The target was the toxin YoeB from Flavobacteriaceae, with the sequence: MAQLKILWTETAILQRNYIFEYWIERNKSNTYAKKLNQKIKERTELLKQNPELGKKTEFKNTRAVSLGHYSILYQNYHSKIIISGF

The starting minibinder had the sequence: MRIEEAIRLLERLKRAIETADPSDFREILRLFNVATNIFLEVLREVKSEEDRERLTRAFDAVFEAFDAKLAEN

Co-folded model of the target and the binder:
Amino acid sequence: MAQLKILWTETAILQRNYIFEYWIERNKSNTYAKKLNQKIKERTELLKQNPELGKKTEFKNTRAVSLGHYSILYQNYHSKIIISGF
Amino acid sequence: MRIEEAIRLLERLKRAIETADPSDFREILRLFNVATNIFLEVLREVKSEEDRERLTRAFDAVFEAFDAKLAEN
């Protein structure tokens, strides 16, 4: 059986880029962006294996997994994990 | 922009990121932002699922190059 696919909304892509830009510019360093991206990859791999891992939120059909001071917001739509925000 | 041109540009941006000086994080970020903008602009106009997947794979390769470049620091 194929693994769930990860899809990213436009909003989530732009939010991720903004977070990378914010920390790289503020710190004049890649260090935090590198750690954050590693955690994002780890969390998305876990979601492929267990889409119910995140806590339910007040938003319809939307769950969240923690990412330090951020959260990954996602939805599970029939074999797809849709990353919708941070 | 047509999808074929976008894919070729993303491939060139991937290589530009791969060859960038790892300490030049402003240039690396600039190249990645350009790639992101091309991806999102073309994605809005692509209608077929196959073309969306092709475009997404090309952008994912850029993202992996960006991720790897961050790690070189």
């Amino acid at each position: 059986m194929a693994q769930l696919k990860i899809l990213w909304t436009e909003t989530a892509i732009l939010q991720r880029n903004y977070i990378f830009e914010y920390w790289i510019e503020r710190n004049k360093s890649n260090t935090y962006a590198k750690k954050l991206n590693q955690k994002i990859k780890e969390r998305t791999e876990l979601l492929k294996q267990n889409p119910e891992l995140g806590k339910k939120t007040e938003f319809k059909n939307t769950r969240a997994v923690s990412l330090g001071h951020y959260s990954i917001l996602y939805q599970n739509y029939h074999s797809k994990i849709i990353i919708s925000g941070f | 922009m047509r999808i074929e041109e976008a894919i070729r540009l993303l491939e060139r941006l991937k290589r530009a990121i791969e060859t960038a000086d790892p300490s030049d994080f402003r240039e690396i970020l600039r190249l990645f932002n350009v790639a992101t903008n091309i991806f999102l602009e073309v994605l809005r106009e692509v209608k077929s699922e196959e073309d969306r997947e092709r475009l997404t794979r090309a952008f994912d390769a850029v993202f992996e190059a960006f991720d790897a470049k961050l790690a070189e620091n």

All structures were computed rather than measured, as was every judgment that a mutation strengthened, weakened or preserved binding.

The binder mutation Leu29Ile left predicted binding essentially unchanged. Leu29, in helix 2, lay against target Glu21. Isoleucine kept that contact and also reached target Ile24, while binder Asn33 gained a hydrogen bond to Glu21. These additions brought no clear benefit, so the starting design remained the parent, the best design so far and the basis of the next mutant.

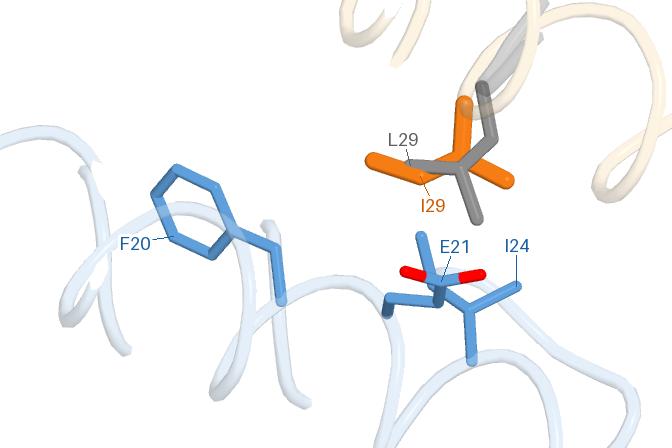
Leu29Ile, with the old side chain in gray, the new one in orange, and target Phe20, Glu21 and Ile24 in blue. Throughout, dashed lines are the polar contacts of just the one model drawn; the description keeps to bonds found in a majority of the models.

Leu70Met, in helix 3, was computed to be unfavorable. Leucine had rested on target Asn30, Ala33 and Lys34, whereas the mutant could not be placed reliably on the target. A branched side chain may fit this patch better than the more flexible methionine.

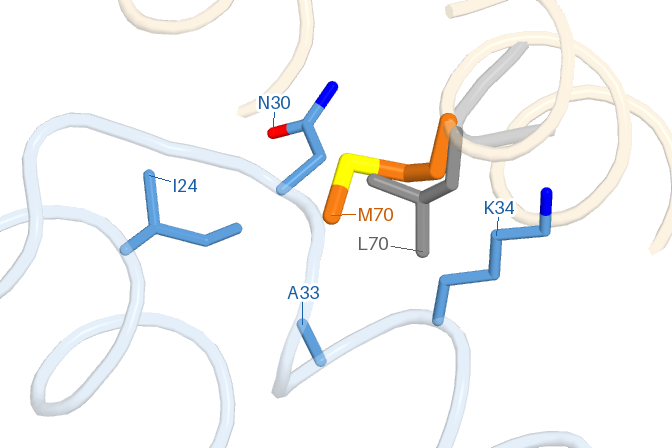
Leu70Met, overlaid on the parent's pose, with target Ile24, Asn30, Ala33 and Lys34.

Thr36Val gave a predicted loss. In helix 2 of the parent, Thr36 formed a hydrogen bond with target Asn17, and the mutant's binding mode was uncertain. Valine is close to threonine in shape but has a methyl in place of the hydroxyl, which suggested that the polar group mattered.

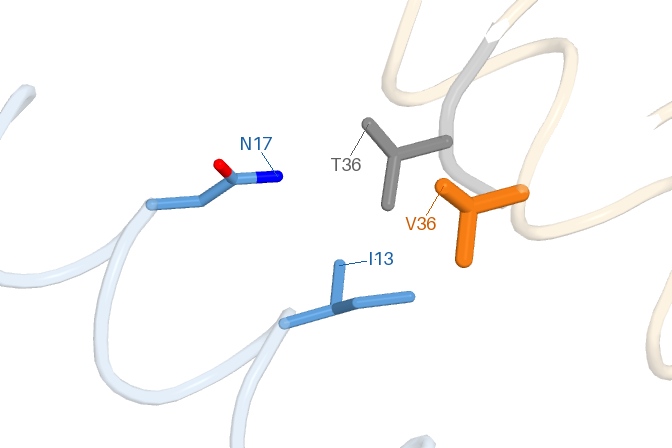
Thr36Val beside target Ile13 and Asn17.

Leu29Gly produced a far poorer predicted binder. It removed the side chain that had met target Glu21, and no dependable complex emerged. Glycine probably left the target surface uncovered, and its backbone flexibility may also have loosened helix 2.

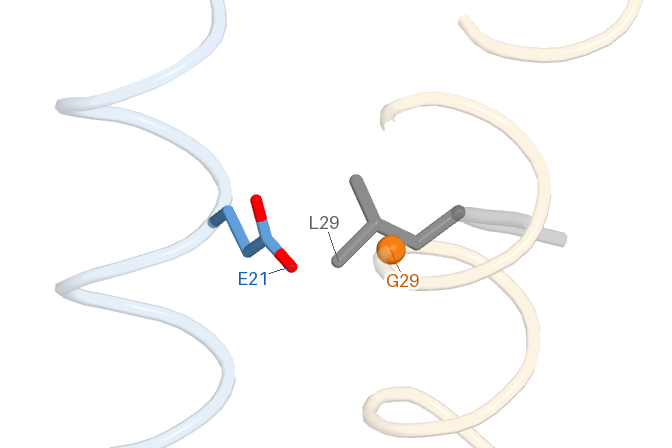
Leu29Gly beside target Glu21.

A large predicted loss followed from Arg26Phe. This helix 2 arginine had formed a salt bridge with target Glu25, although it also lay near the like charge of target Lys28. The mutant had no well-defined placement. A bulky, nonpolar ring may have been a poor match for these charged neighbors.

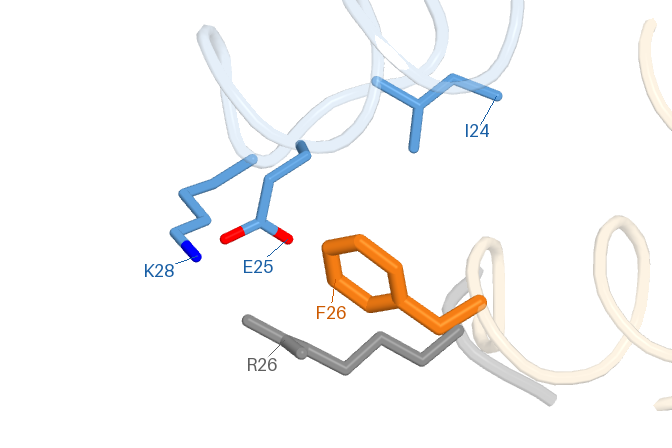
Arg26Phe with target Ile24, Glu25 and Lys28.

Asn33Tyr was computed to be strongly unfavorable. From helix 2, Asn33 had only grazed target Asn17 and Glu21, yet with tyrosine the complex could not be modelled with confidence. A light contact need not mean spare room, and the ring may have been too large for the gap.

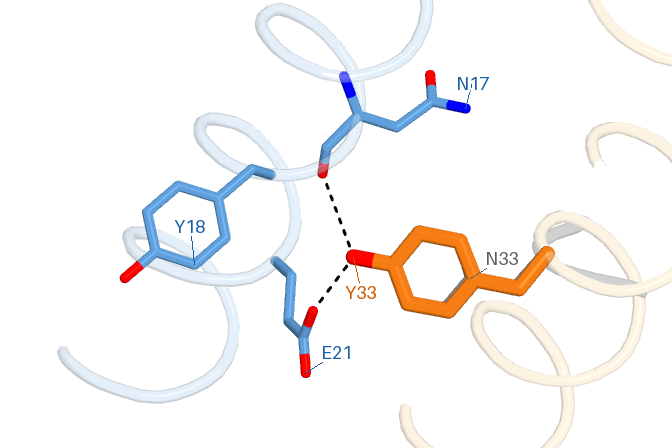
Asn33Tyr with target Asn17, Tyr18 and Glu21.

The Leu70Asp mutant was a poorer predicted binder. No convincing arrangement replaced the packing of leucine against target Asn30, Ala33 and Lys34. Although aspartate could in principle pair with the lysine, a short, charged side chain probably could not reproduce the nonpolar fit of leucine.

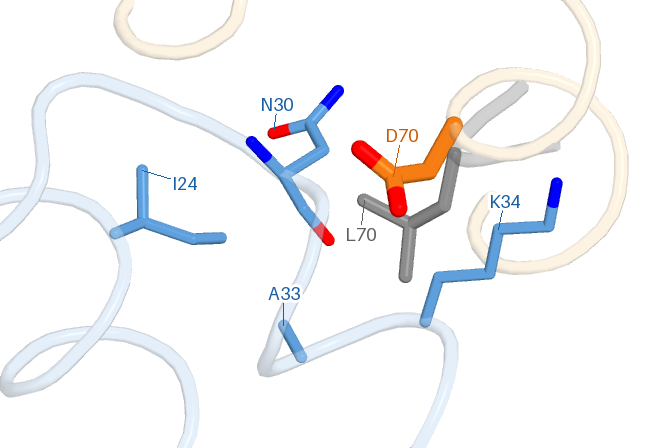
Leu70Asp, overlaid on the parent's pose, with target Ile24, Asn30, Ala33 and Lys34.

Arg26Glu caused a large predicted loss relative to the starting design, which was still the parent. The charge reversal removed the salt-bridge partner of target Glu25, and the binder's position became uncertain. In this parent, repulsion from Glu25 may have outweighed any attraction to target Lys28.

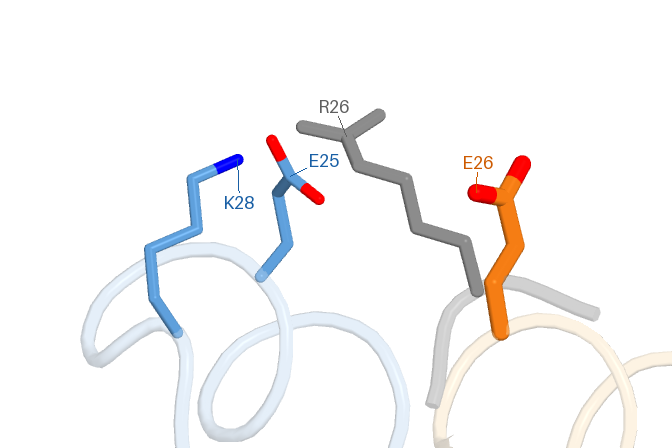
Arg26Glu with target Glu25 and Lys28.

Phe32Leu brought a large predicted gain, and this mutant became the parent. Leucine sat against target Asn17 from helix 2, just as phenylalanine had. Elsewhere, binder Asn33 acquired a hydrogen bond to target Glu21, and binder Leu40 lost contact with target Ile13. The smaller side chain may have let the helix settle more comfortably. The contacts alone did not explain the size of the gain, since the same hydrogen bond had appeared with Leu29Ile to no clear effect.

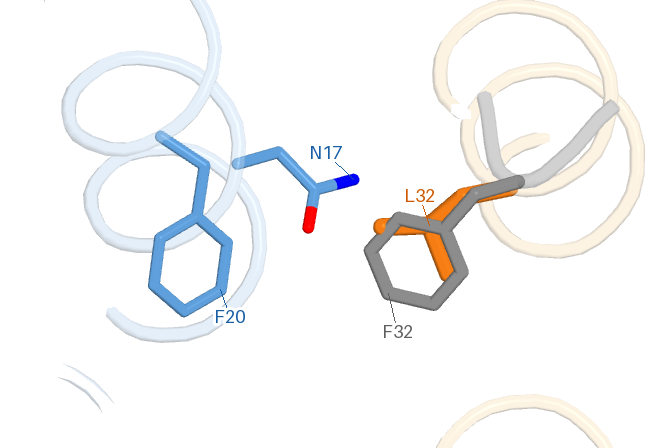
Phe32Leu beside target Asn17 and Phe20.

Leu29Met was computed to be favorable and was carried forward together with Phe32Leu. In the parent, Leu29 touched target Glu21 and Ile24, whereas methionine lay across Asn17, Phe20 and Glu21. Its longer, unbranched chain probably followed the target helix more closely, and a thioether generally packs well against an aromatic ring such as that of Phe20.

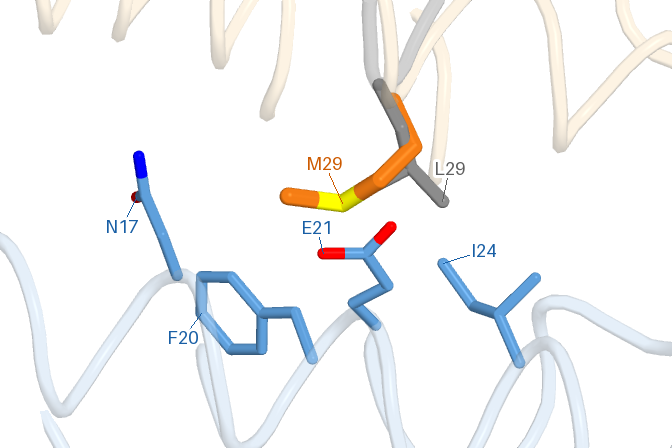
Leu29Met with target Asn17, Phe20, Glu21 and Ile24.

In this doubly mutated parent, Asp67Gln led to a predicted loss. Asp67, in helix 3, had made a hydrogen bond to target Asn37 and a salt bridge with target Lys41. Glutamine kept the hydrogen bond and leaned on Asn37 but, being neutral, gave up the salt bridge. Nearby, binder Phe63 lost contact with Asn37, and binder Leu70 exchanged target Lys34 for Phe20 and Asn37. The missing charge pair was the likeliest cause, although the altered packing may have contributed.

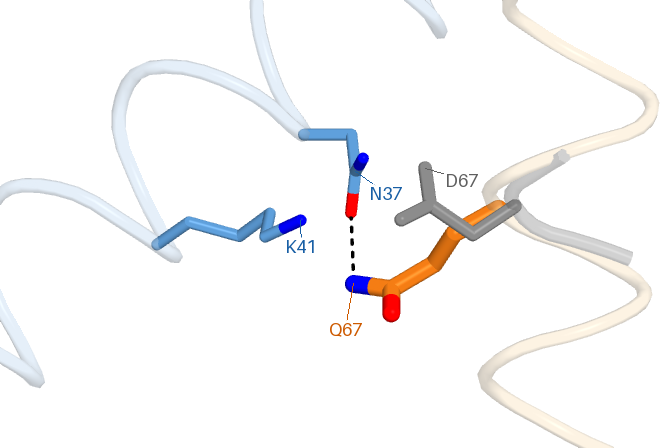
Asp67Gln with target Asn37 and Lys41.

Thr36Ser was computed to be roughly neutral and was not retained. Serine preserved the hydrogen bond to target Asn17, and binder Leu40 regained contact with target Ile13. Taken with Thr36Val, this implied that the hydroxyl was the useful part of threonine and that its methyl group was dispensable.

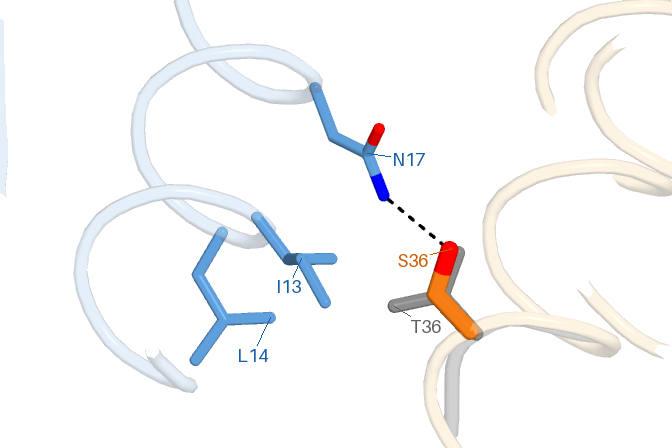
Thr36Ser with target Ile13, Leu14 and Asn17.

Phe25Ala yielded a poorer predicted binder. The phenylalanine ring, in helix 2, had spanned target Ile24, Lys28, Ser29 and Asn30, whereas alanine reached only Ile24. A large side chain appeared necessary to cover this target loop and the helix ends flanking it.

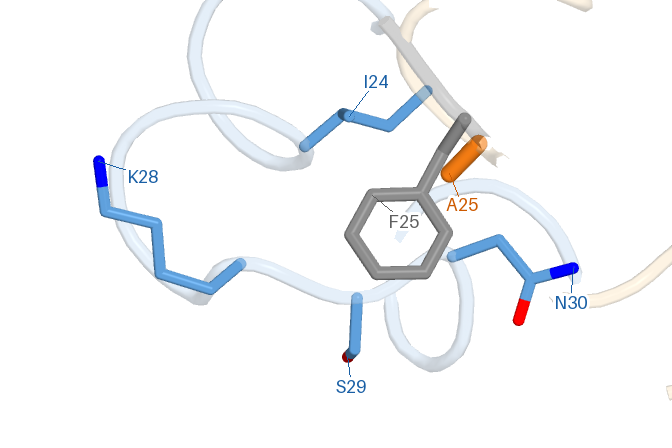
Phe25Ala with target Ile24, Lys28, Ser29 and Asn30.

Predicted binding was about the same after Asp60Ser, and the parent was kept. Neither aspartate nor serine at this helix 3 position made a persistent contact with the target, which probably explained why the charge could be removed.

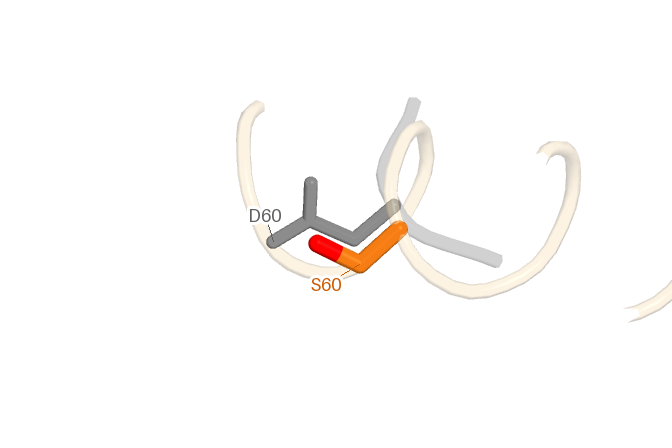
Asp60Ser, with no target residue near enough to be drawn.

Asn33Gln was computed to be unfavorable. In the current parent, Asn33 formed hydrogen bonds with target Asn17 and Glu21, but glutamine kept only the bond to Glu21. The amide group was the same, so the extra methylene presumably carried it out of position for Asn17. As with tyrosine, a larger residue seemed to fit this site less well.

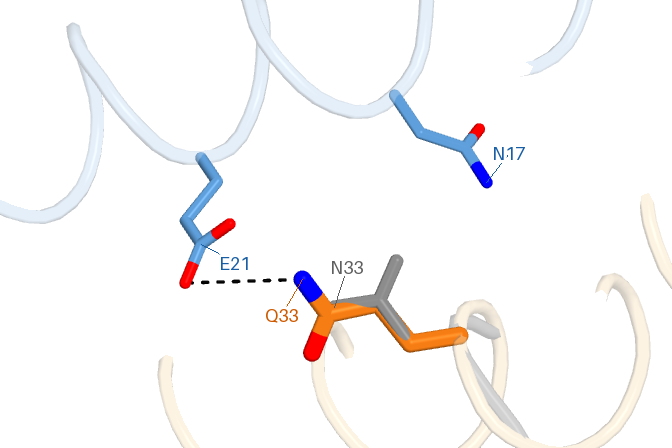
Asn33Gln with target Asn17 and Glu21.

Arg57Asp gave neither a predicted gain nor a loss and was not adopted. This helix 3 position did not consistently engage the target with either residue, so even a charge reversal apparently had little bearing on the interface.

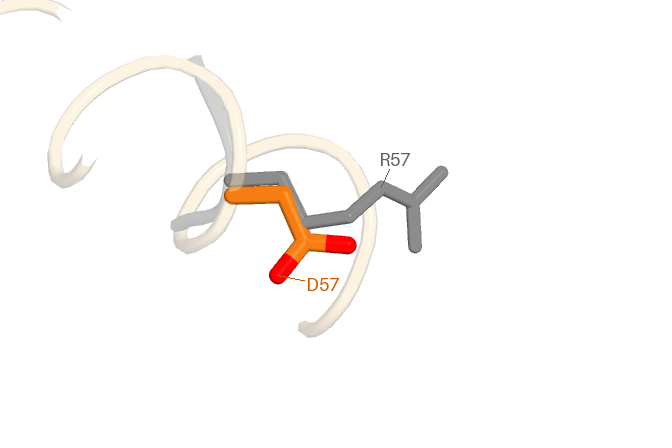
Arg57Asp, with no target residue close enough to appear.

Arg26Glu, now made in the parent carrying Phe32Leu and Leu29Met, was computed to be about neutral and was not kept. Arginine had lain against target Glu25 and formed a salt bridge with it, close to target Lys28, whereas glutamate made no lasting contact. The same mutation had caused a large predicted loss in the starting design. Better packing along helix 2 may have made the salt bridge expendable, illustrating how the effect of a mutation can depend on its parent.

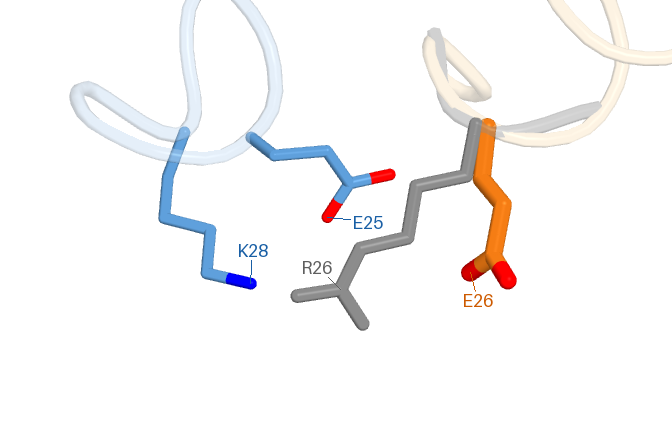
Arg26Glu beside target Glu25 and Lys28.

Met29Lys resulted in a far poorer predicted binder. Methionine had covered target Asn17, Phe20 and Glu21, and the lysine mutant found no reliable binding mode. Lysine has a similar reach and might have paired with Glu21, but the cost of burying its charge near Phe20 probably outweighed any such attraction.

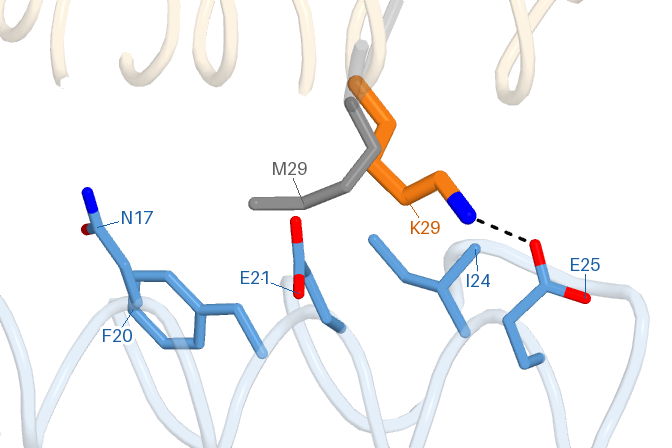
Met29Lys with target Asn17, Phe20, Glu21, Ile24 and Glu25.

The best design overall combined Phe32Leu and Leu29Met. It was a far better predicted binder than the starting design, and its interface was modelled with confidence.

Its sequence was: MRIEEAIRLLERLKRAIETADPSDFREIMRLLNVATNIFLEVLREVKSEEDRERLTRAFDAVFEAFDAKLAEN

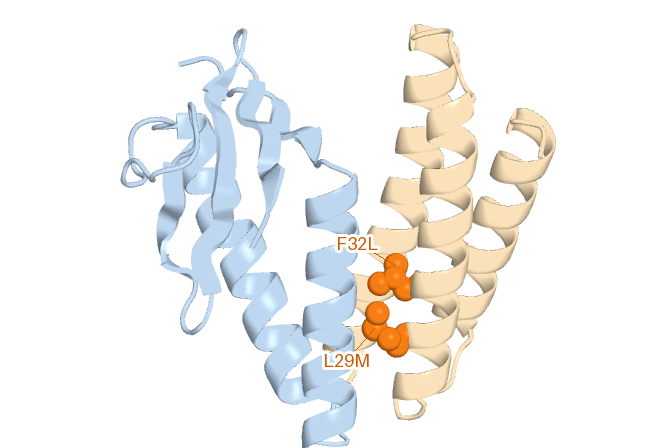
The final complex, with the target in pale blue, the binder in pale orange, and the side chains introduced by Leu29Met and Phe32Leu as orange spheres.

The predictions favored a binder whose helix 2 closely matched the target helix bearing Asn17, Phe20 and Glu21. On the binder, this meant a nonpolar side chain at position 29, with methionine the best of those tried, and leucine rather than phenylalanine at 32. It also meant a short amide at 33 to bridge target Asn17 and Glu21, a hydroxyl at 36 for Asn17, and a large side chain at 25 to cover the neighboring target loop. In helix 3, they favored an acidic residue at 67 for target Lys41 and leucine at 70 against target Asn30, Ala33 and Lys34. Binder Leu40, Phe63, Phe66 and Asn73 added packing, and Arg44 paired with target Glu10, but these positions were not varied.

The predictions disfavored glycine or lysine at binder position 29, larger residues at 33, loss of the hydroxyl at 36, truncation at 25, a neutral amide at 67, and methionine or aspartate at 70. Arginine, facing target Glu25, was the safest choice at 26: phenylalanine and glutamate both caused large predicted losses in the starting design, although glutamate was tolerated in the improved parent. Positions 57 and 60, which made no regular contact with the target, accepted the substitutions tried without a predicted gain or loss.